# Substitutions in a nanobody against a Pentatominae E3 ubiquitin ligase

The site on this E3 ubiquitin-protein ligase from Pentatominae poses a mixed chemical problem. Aromatic and aliphatic side chains lie among acidic ones, mostly on loops, so a binder must cover greasy surface while accommodating charges that are costly to take out of water.

The target, possibly a single domain of the protein: MSQIVLKCRQCRKQLLDSTISPILSGHNSVLDAKSIIYPYCDNDCEDIINSLYLEETSFPEWILSSVDEAGWKKGKVKCPKCSARVGSFDFVSGRKCKCNENVLPPLHLIKSKVDFQLIETLD

The starting nanobody: QVQLQESGGGLVQPGGSLRLSCAASGSISSFIFTGWYRQPPGKQREWVATITFKDRITYADSVKGRFAISRDNAKNTVYLQMNDLKPEDTAVYYCNAYKRGQMSWGQGTQVTVSS

All structures and binding effects here are predictions and may be mistaken. Numbering is sequential along each chain and follows no antibody scheme. Each round modifies the baseline, the best design so far, and substitutions carry forward only when they improve on it.

## Round 1: F to N at position 53

With F to N at position 53 in CDR2, predicted affinity falls sharply. The phenylalanine rests against target T57, whereas the variant cannot be placed confidently. A small polar amide probably cannot replace the ring's packing surface.

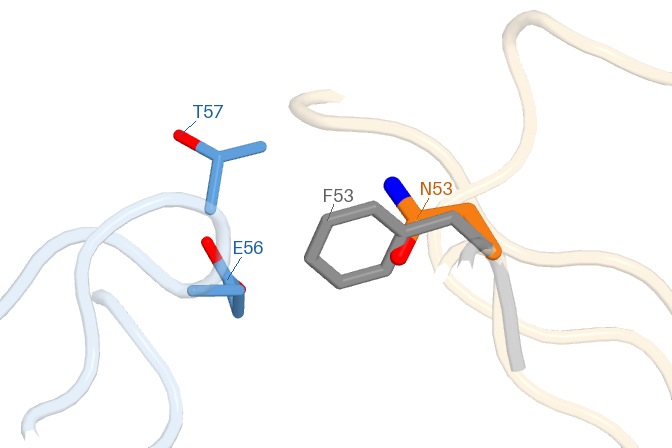
F to N at position 53, overlaid on the earlier pose, with the old side chain gray, the new one orange, and target E56 and T57 blue. Here and below, any dashes link polar atoms that lie close in one sampled model; a bond that most other predictions lack is treated as absent in the text.

## Round 2: F to W at position 33, T to D at position 58

Combining F to W at position 33 with T to D at position 58 is expected to hurt badly. In the baseline, CDR1's F33 touches target W72 and F91, and CDR2's T58 meets target D68. No reliable pose emerges; the indole may be too bulky, or the aspartate may repel D68.

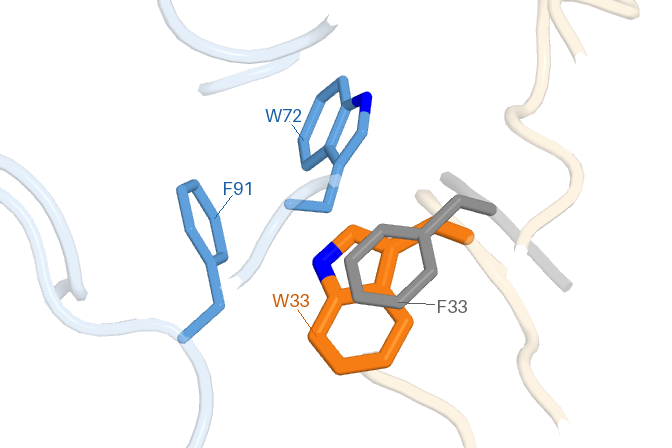
F to W at position 33, with target W72 and F91.

## Round 3: R to L at position 56, Y to K at position 98

The modelled interface deteriorates greatly with R to L at position 56 and Y to K at position 98. Binder R56 forms salt bridges with target E61 and D68, while Y98 in CDR3 hydrogen-bonds to target E56 and lies against F91 and P106. The variant's placement is uncertain, and losing either the arginine's charge or the ring could be responsible.

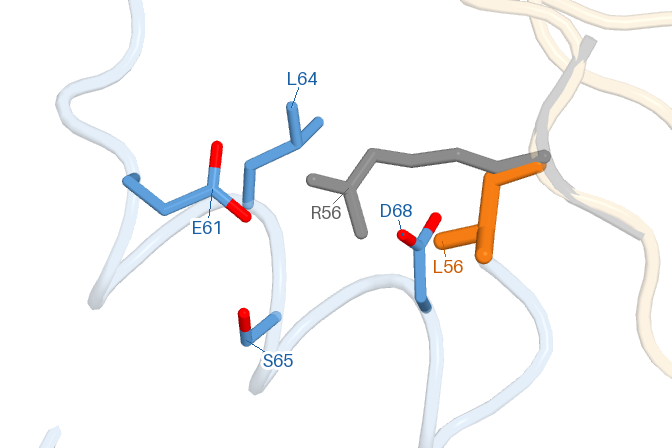
R to L at position 56, overlaid on the earlier pose, with target E61, L64, S65 and D68.

## Round 4: T to K at position 52, R to Y at position 100

T to K at position 52 and R to Y at position 100 are expected to reduce affinity severely. Binder T52 sits against target W72, and binder R100 pairs with target E55. Without a dependable pose, crowding by lysine and loss of the salt bridge both remain plausible.

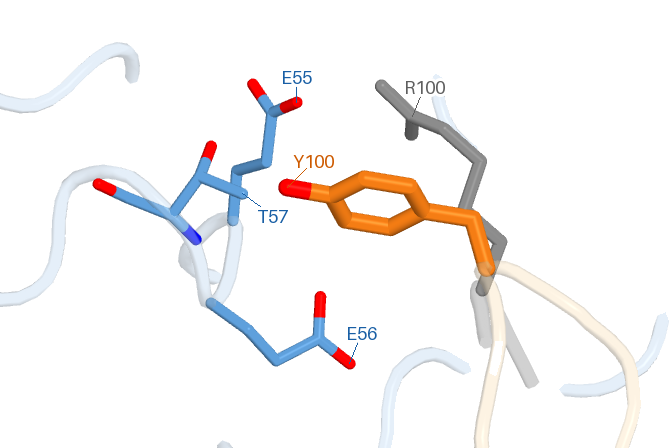
R to Y at position 100, overlaid on the earlier pose, with target E55, E56 and T57.

## Round 5: Y to S at position 98, G to W at position 101

Predicted affinity falls with Y to S at position 98 and G to W at position 101. CDR3 gives up the ring that meets target E56, F91 and P106, and gains bulk where glycine grazes target V103. The new arrangement is unresolved, but an aromatic added nearby apparently does not compensate.

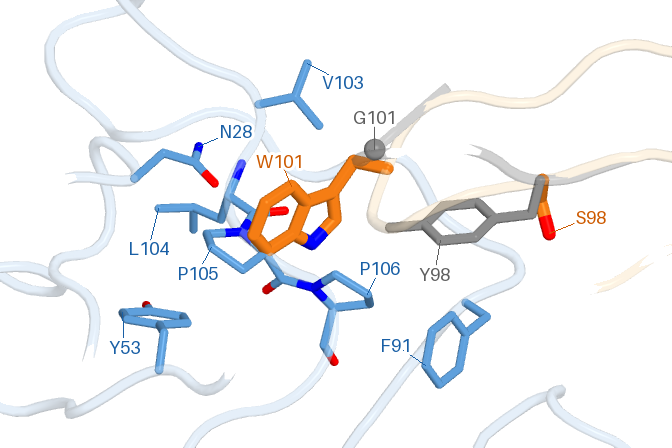
Y to S at position 98 and G to W at position 101, overlaid on the earlier pose, with target N28, Y53, F91, V103, L104, P105 and P106.

## Round 6: T to S at position 50, K to E at position 54

T to S at position 50 with K to E at position 54 is expected to hurt considerably. Binder T50 hydrogen-bonds to the backbone of target G71 and leans on W72; binder K54 only brushes target L64. The variant finds no convincing pose. Serine's missing methyl may matter, as may adding negative charge near an acidic surface.

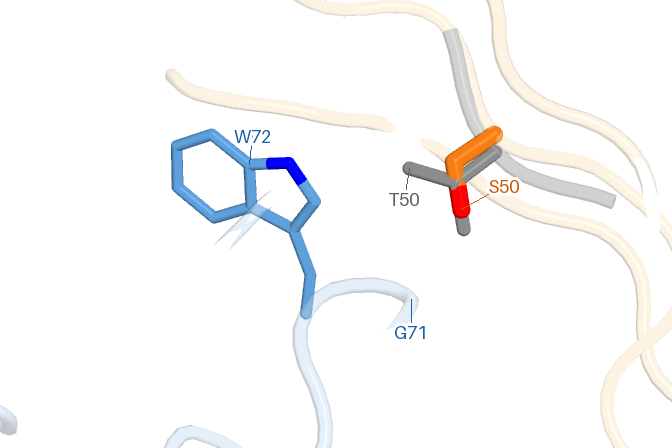
T to S at position 50, with target G71 and W72.

## Round 7: T to V at position 52, F to Q at position 53

After T to V at position 52 and F to Q at position 53, the modelled interface deteriorates. The original residues contact target W72 and T57 respectively, and their replacements cannot be located reliably. Losing the ring would fit round 1, although valine's effect cannot be separated.

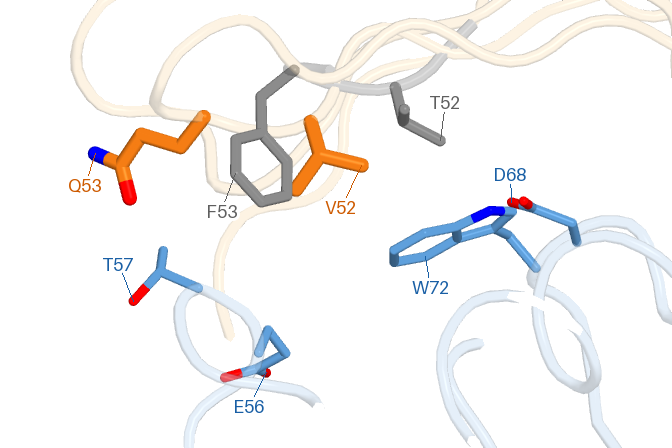
T to V at position 52 and F to Q at position 53, with target E56, T57, D68 and W72.

## Round 8: K to D at position 54, M to N at position 103

K to D at position 54 and M to N at position 103 are expected to reduce affinity. The old side chains merely skim target L64 and F91 respectively, and the new pose is uncertain, so contacts explain little. Another acid in CDR2 or a less greasy CDR3 might be unfavorable.

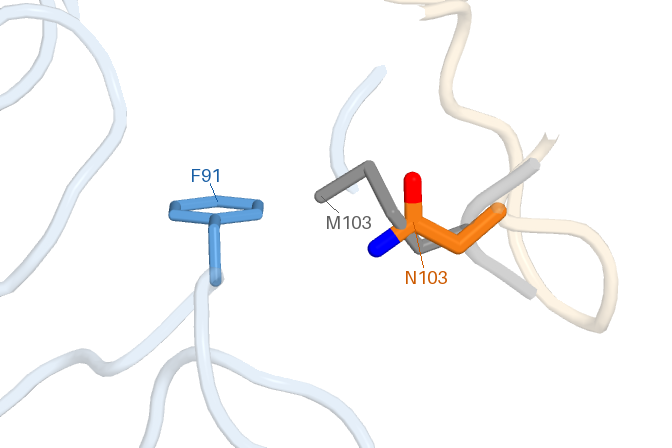
M to N at position 103, with target F91.

## Round 9: R to K at position 56, Y to F at position 98

With R to K at position 56 and Y to F at position 98, predicted affinity rises, and both enter the baseline. Lysine still touches target D68 but lacks arginine's salt bridges and L64 contact. Phenylalanine loses the hydrogen bond to target E56 while keeping the packing against E56, F91 and P106.

Elsewhere, binder F53 gains target W72, binder K54 settles against target L64, and binder T58 leaves target D68. The lost polar bonds seem dispensable, perhaps offset by this repacking, but neither substitution can take sole credit.

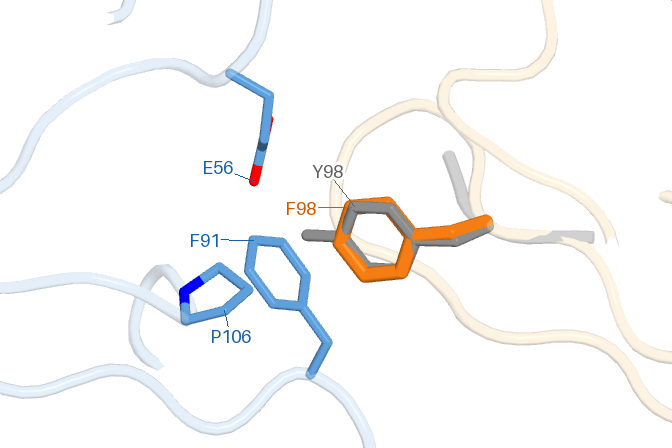
Y to F at position 98, with target E56, F91 and P106.

## Round 10: F to W at position 53

F to W at position 53 is expected to enhance affinity and is carried forward. The baseline phenylalanine contacts target W72; tryptophan reaches both W72 and T57, although binder K54 loses target L64. The broader ring probably covers this patch better, consistent with the poor predictions for asparagine and glutamine.

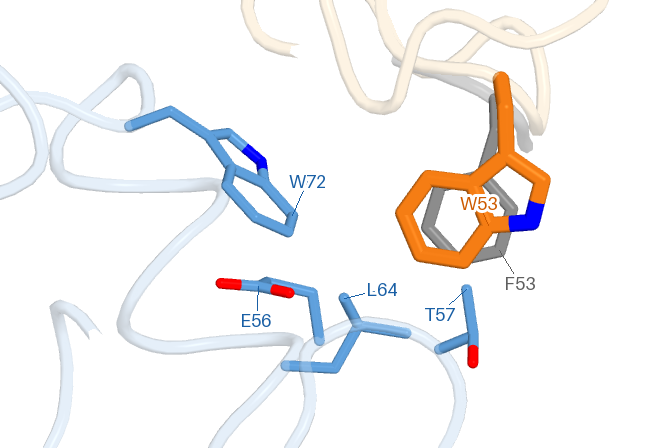
F to W at position 53, with target E56, T57, L64 and W72.

## Round 11: F to V at position 33, T to S at position 52

F to V at position 33 plus T to S at position 52 makes predicted affinity fall steeply. Both original residues touch target W72, and binder F33 also meets target F91. No trustworthy pose remains, plausibly because both smaller side chains withdraw packing from the same indole.

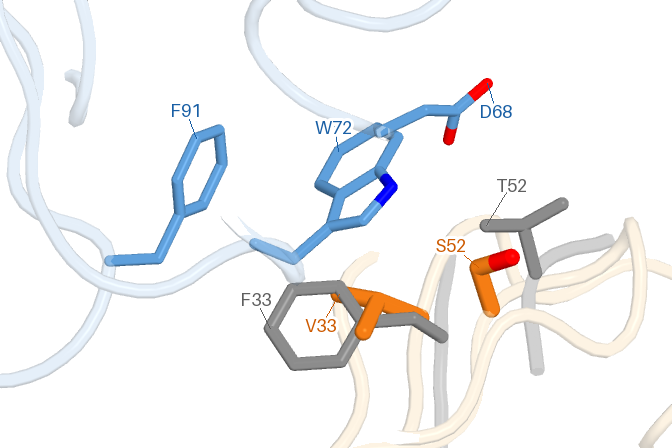
F to V at position 33 and T to S at position 52, with target D68, W72 and F91.

## Round 12: F to R at position 98

The modelled interface deteriorates markedly with F to R at position 98. Arginine gains a salt bridge to target E56 and retains P106, but abandons F91. Binder W53 and M103 pick up target E56 and G94 respectively, while binder T50 loses packing against target G71. The inference is that covering F91 with a ring is worth more than the new charge pair.

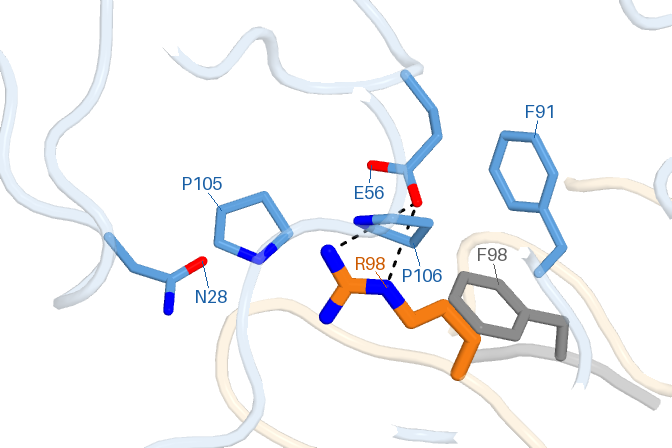
F to R at position 98, with target N28, E56, F91, P105 and P106.

## Round 13: F to L at position 31, T to V at position 34

F to L at position 31 and T to V at position 34 are expected to help, and both join the baseline. Neither CDR1 position makes a persistent target contact before or after. Binder R100, however, now lies against target L24 and N28 and hydrogen-bonds to the N28 backbone. An indirect adjustment of the loops is possible, though the contacts reveal no mechanism.

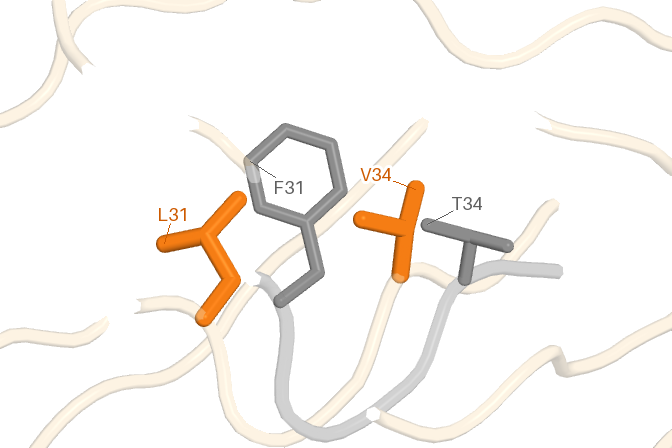
F to L at position 31 and T to V at position 34, with no target residue close enough to draw.

## Round 14: N to D at position 96, F to V at position 98

Predicted affinity falls a long way with N to D at position 96 and F to V at position 98. Binder N96 scarcely reaches target F91, whereas binder F98 covers it along with target E56 and P106. The variant has no well-defined pose; valine is probably too short, and the added charge may contribute.

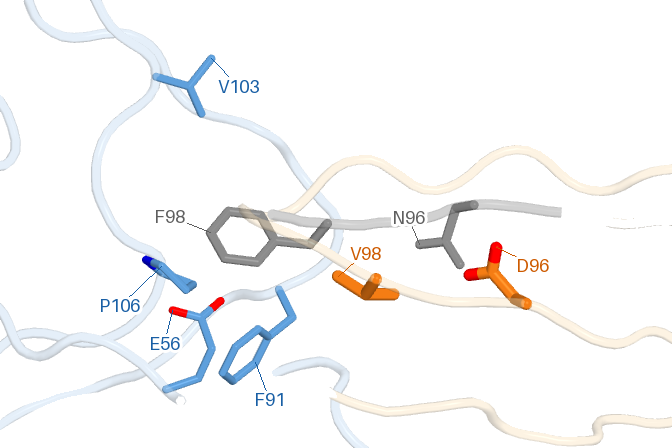
N to D at position 96 and F to V at position 98, with target E56, F91, V103 and P106.

## Round 15: I to F at position 32, T to Y at position 50

I to F at position 32 and T to Y at position 50 are expected to reduce affinity greatly. Binder I32 fits against target E56 and W72, and binder T50 against target G71 and W72. The new contacts are unknown, but rings could overcrowd W72 or break threonine's hydrogen bond to the G71 backbone.

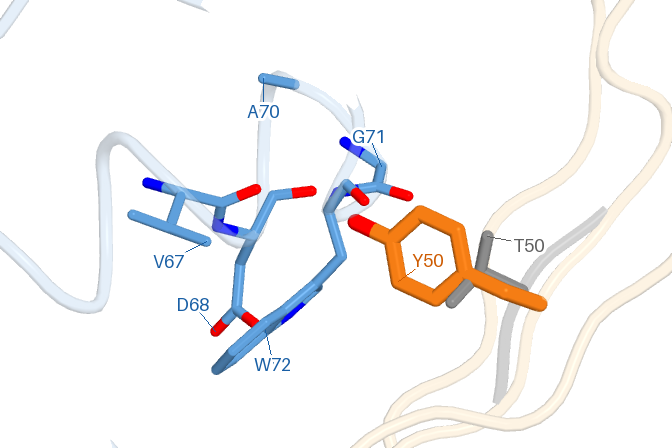
T to Y at position 50, overlaid on the earlier pose, with target V67, D68, A70, G71 and W72.

## Round 16: W to S at position 53, M to S at position 103

With W to S at position 53 and M to S at position 103, the modelled interface deteriorates severely. The tryptophan covers target T57 and W72, and the methionine by now nestles against target F91, G94 and V103. The variant cannot be positioned with confidence, presumably because serines offer too little nonpolar surface.

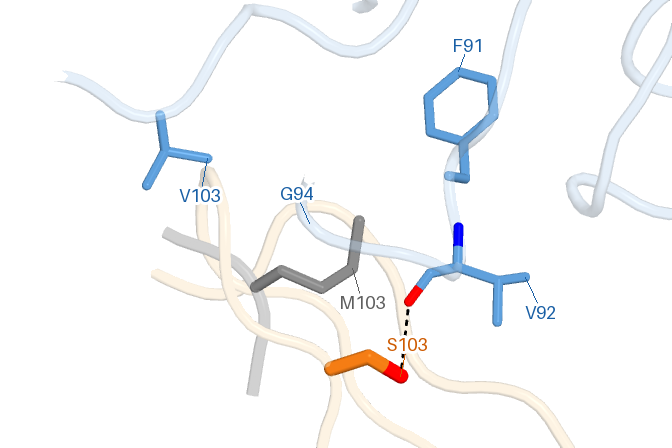
M to S at position 103, with target F91, V92, G94 and V103.

## Round 17: G to Q at position 101, Q to L at position 102

G to Q at position 101 with Q to L at position 102 is expected to hurt. The new glutamine hydrogen-bonds to target N28 and touches V103 and P105, but glycine's backbone-to-backbone hydrogen bond with V103 disappears. Binder R100 also loses target L24 and N28, and position 102 gives up a glancing contact with V103. The gains apparently do not repay these losses.

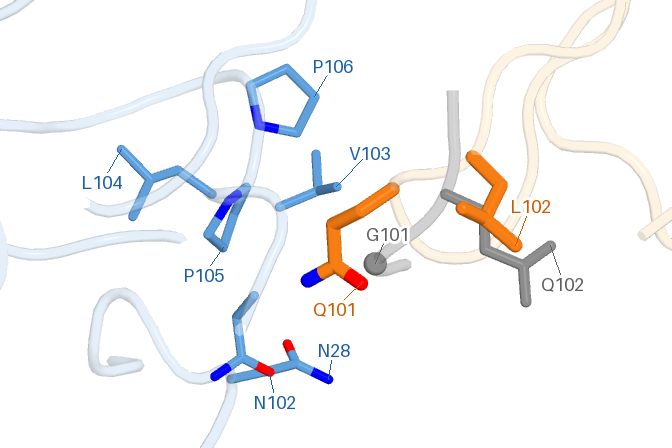
G to Q at position 101 and Q to L at position 102, with target N28, N102, V103, L104, P105 and P106.

## Round 18: K to G at position 56, R to V at position 100

Predicted affinity falls heavily with K to G at position 56 and R to V at position 100. The lysine reaches target D68, and the arginine target L24 and N28. No reliable pose is available, but both replacements are probably too short to maintain these contacts.

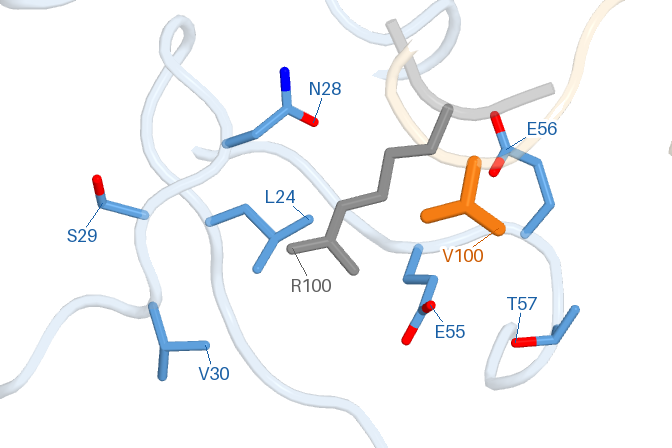
R to V at position 100, with target L24, N28, S29, V30, E55, E56 and T57.

## Round 19: G to A at position 101

G to A at position 101 is expected to reduce affinity sharply. Alanine only grazes target N28 and V103, the backbone hydrogen bond to V103 vanishes, and binder R100 again releases target L24 and N28. Glycine probably permits a conformation or close approach that even a methyl disrupts. Glutamine's replacement contacts may explain the milder loss in round 17.

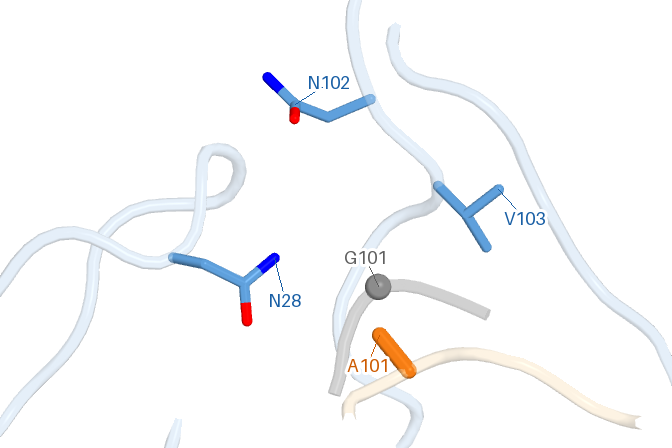
G to A at position 101, with target N28, N102 and V103.

## The resulting design and what the target favors

The best design comes from round 13, and its confidently modelled interface is greatly improved over the start. It carries F to L at position 31, T to V at position 34, F to W at position 53, R to K at position 56 and Y to F at position 98.

Its sequence: QVQLQESGGGLVQPGGSLRLSCAASGSISSLIFVGWYRQPPGKQREWVATITWKDKITYADSVKGRFAISRDNAKNTVYLQMNDLKPEDTAVYYCNAFKRGQMSWGQGTQVTVSS

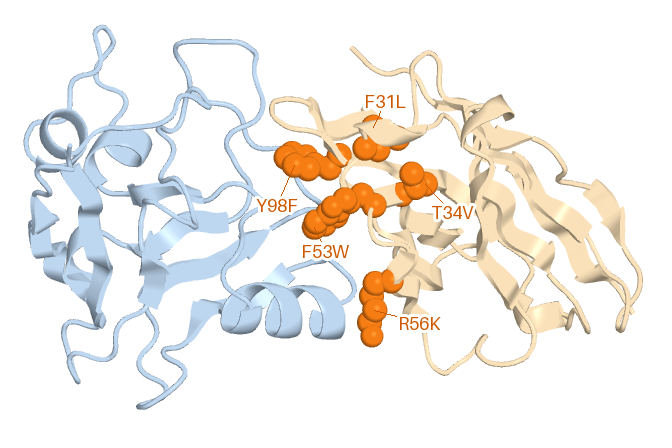
The whole final complex, with the target pale blue, the binder pale orange, and side chains that differ from the start as orange spheres.

The predictions favor closely fitted packing around target W72 and F91. On the binder, that means a broad aromatic at position 53, phenylalanine at 98 and F33 spanning both target rings. Compact I32, T50 and T52 surround target W72, with T50 also bonding to the target's G71 backbone. Framework W47, never varied, rests on target G71 and K73.

Around this core, they favor lysine at 56, a long arginine at 100, glycine at 101 for backbone pairing, and nonpolar methionine at 103. Binder L31 and V34 seem to help indirectly as a pair. Only positions 53, 98 and 101 are tested alone, so the other preferences are less certain.

The predictions argue against shrinking the interface aromatics, enlarging the compact residues around target W72, adding acids to CDR2, or giving position 101 a side chain. Despite the site's acidic residues, they also disfavor trading aromatic packing for a salt bridge.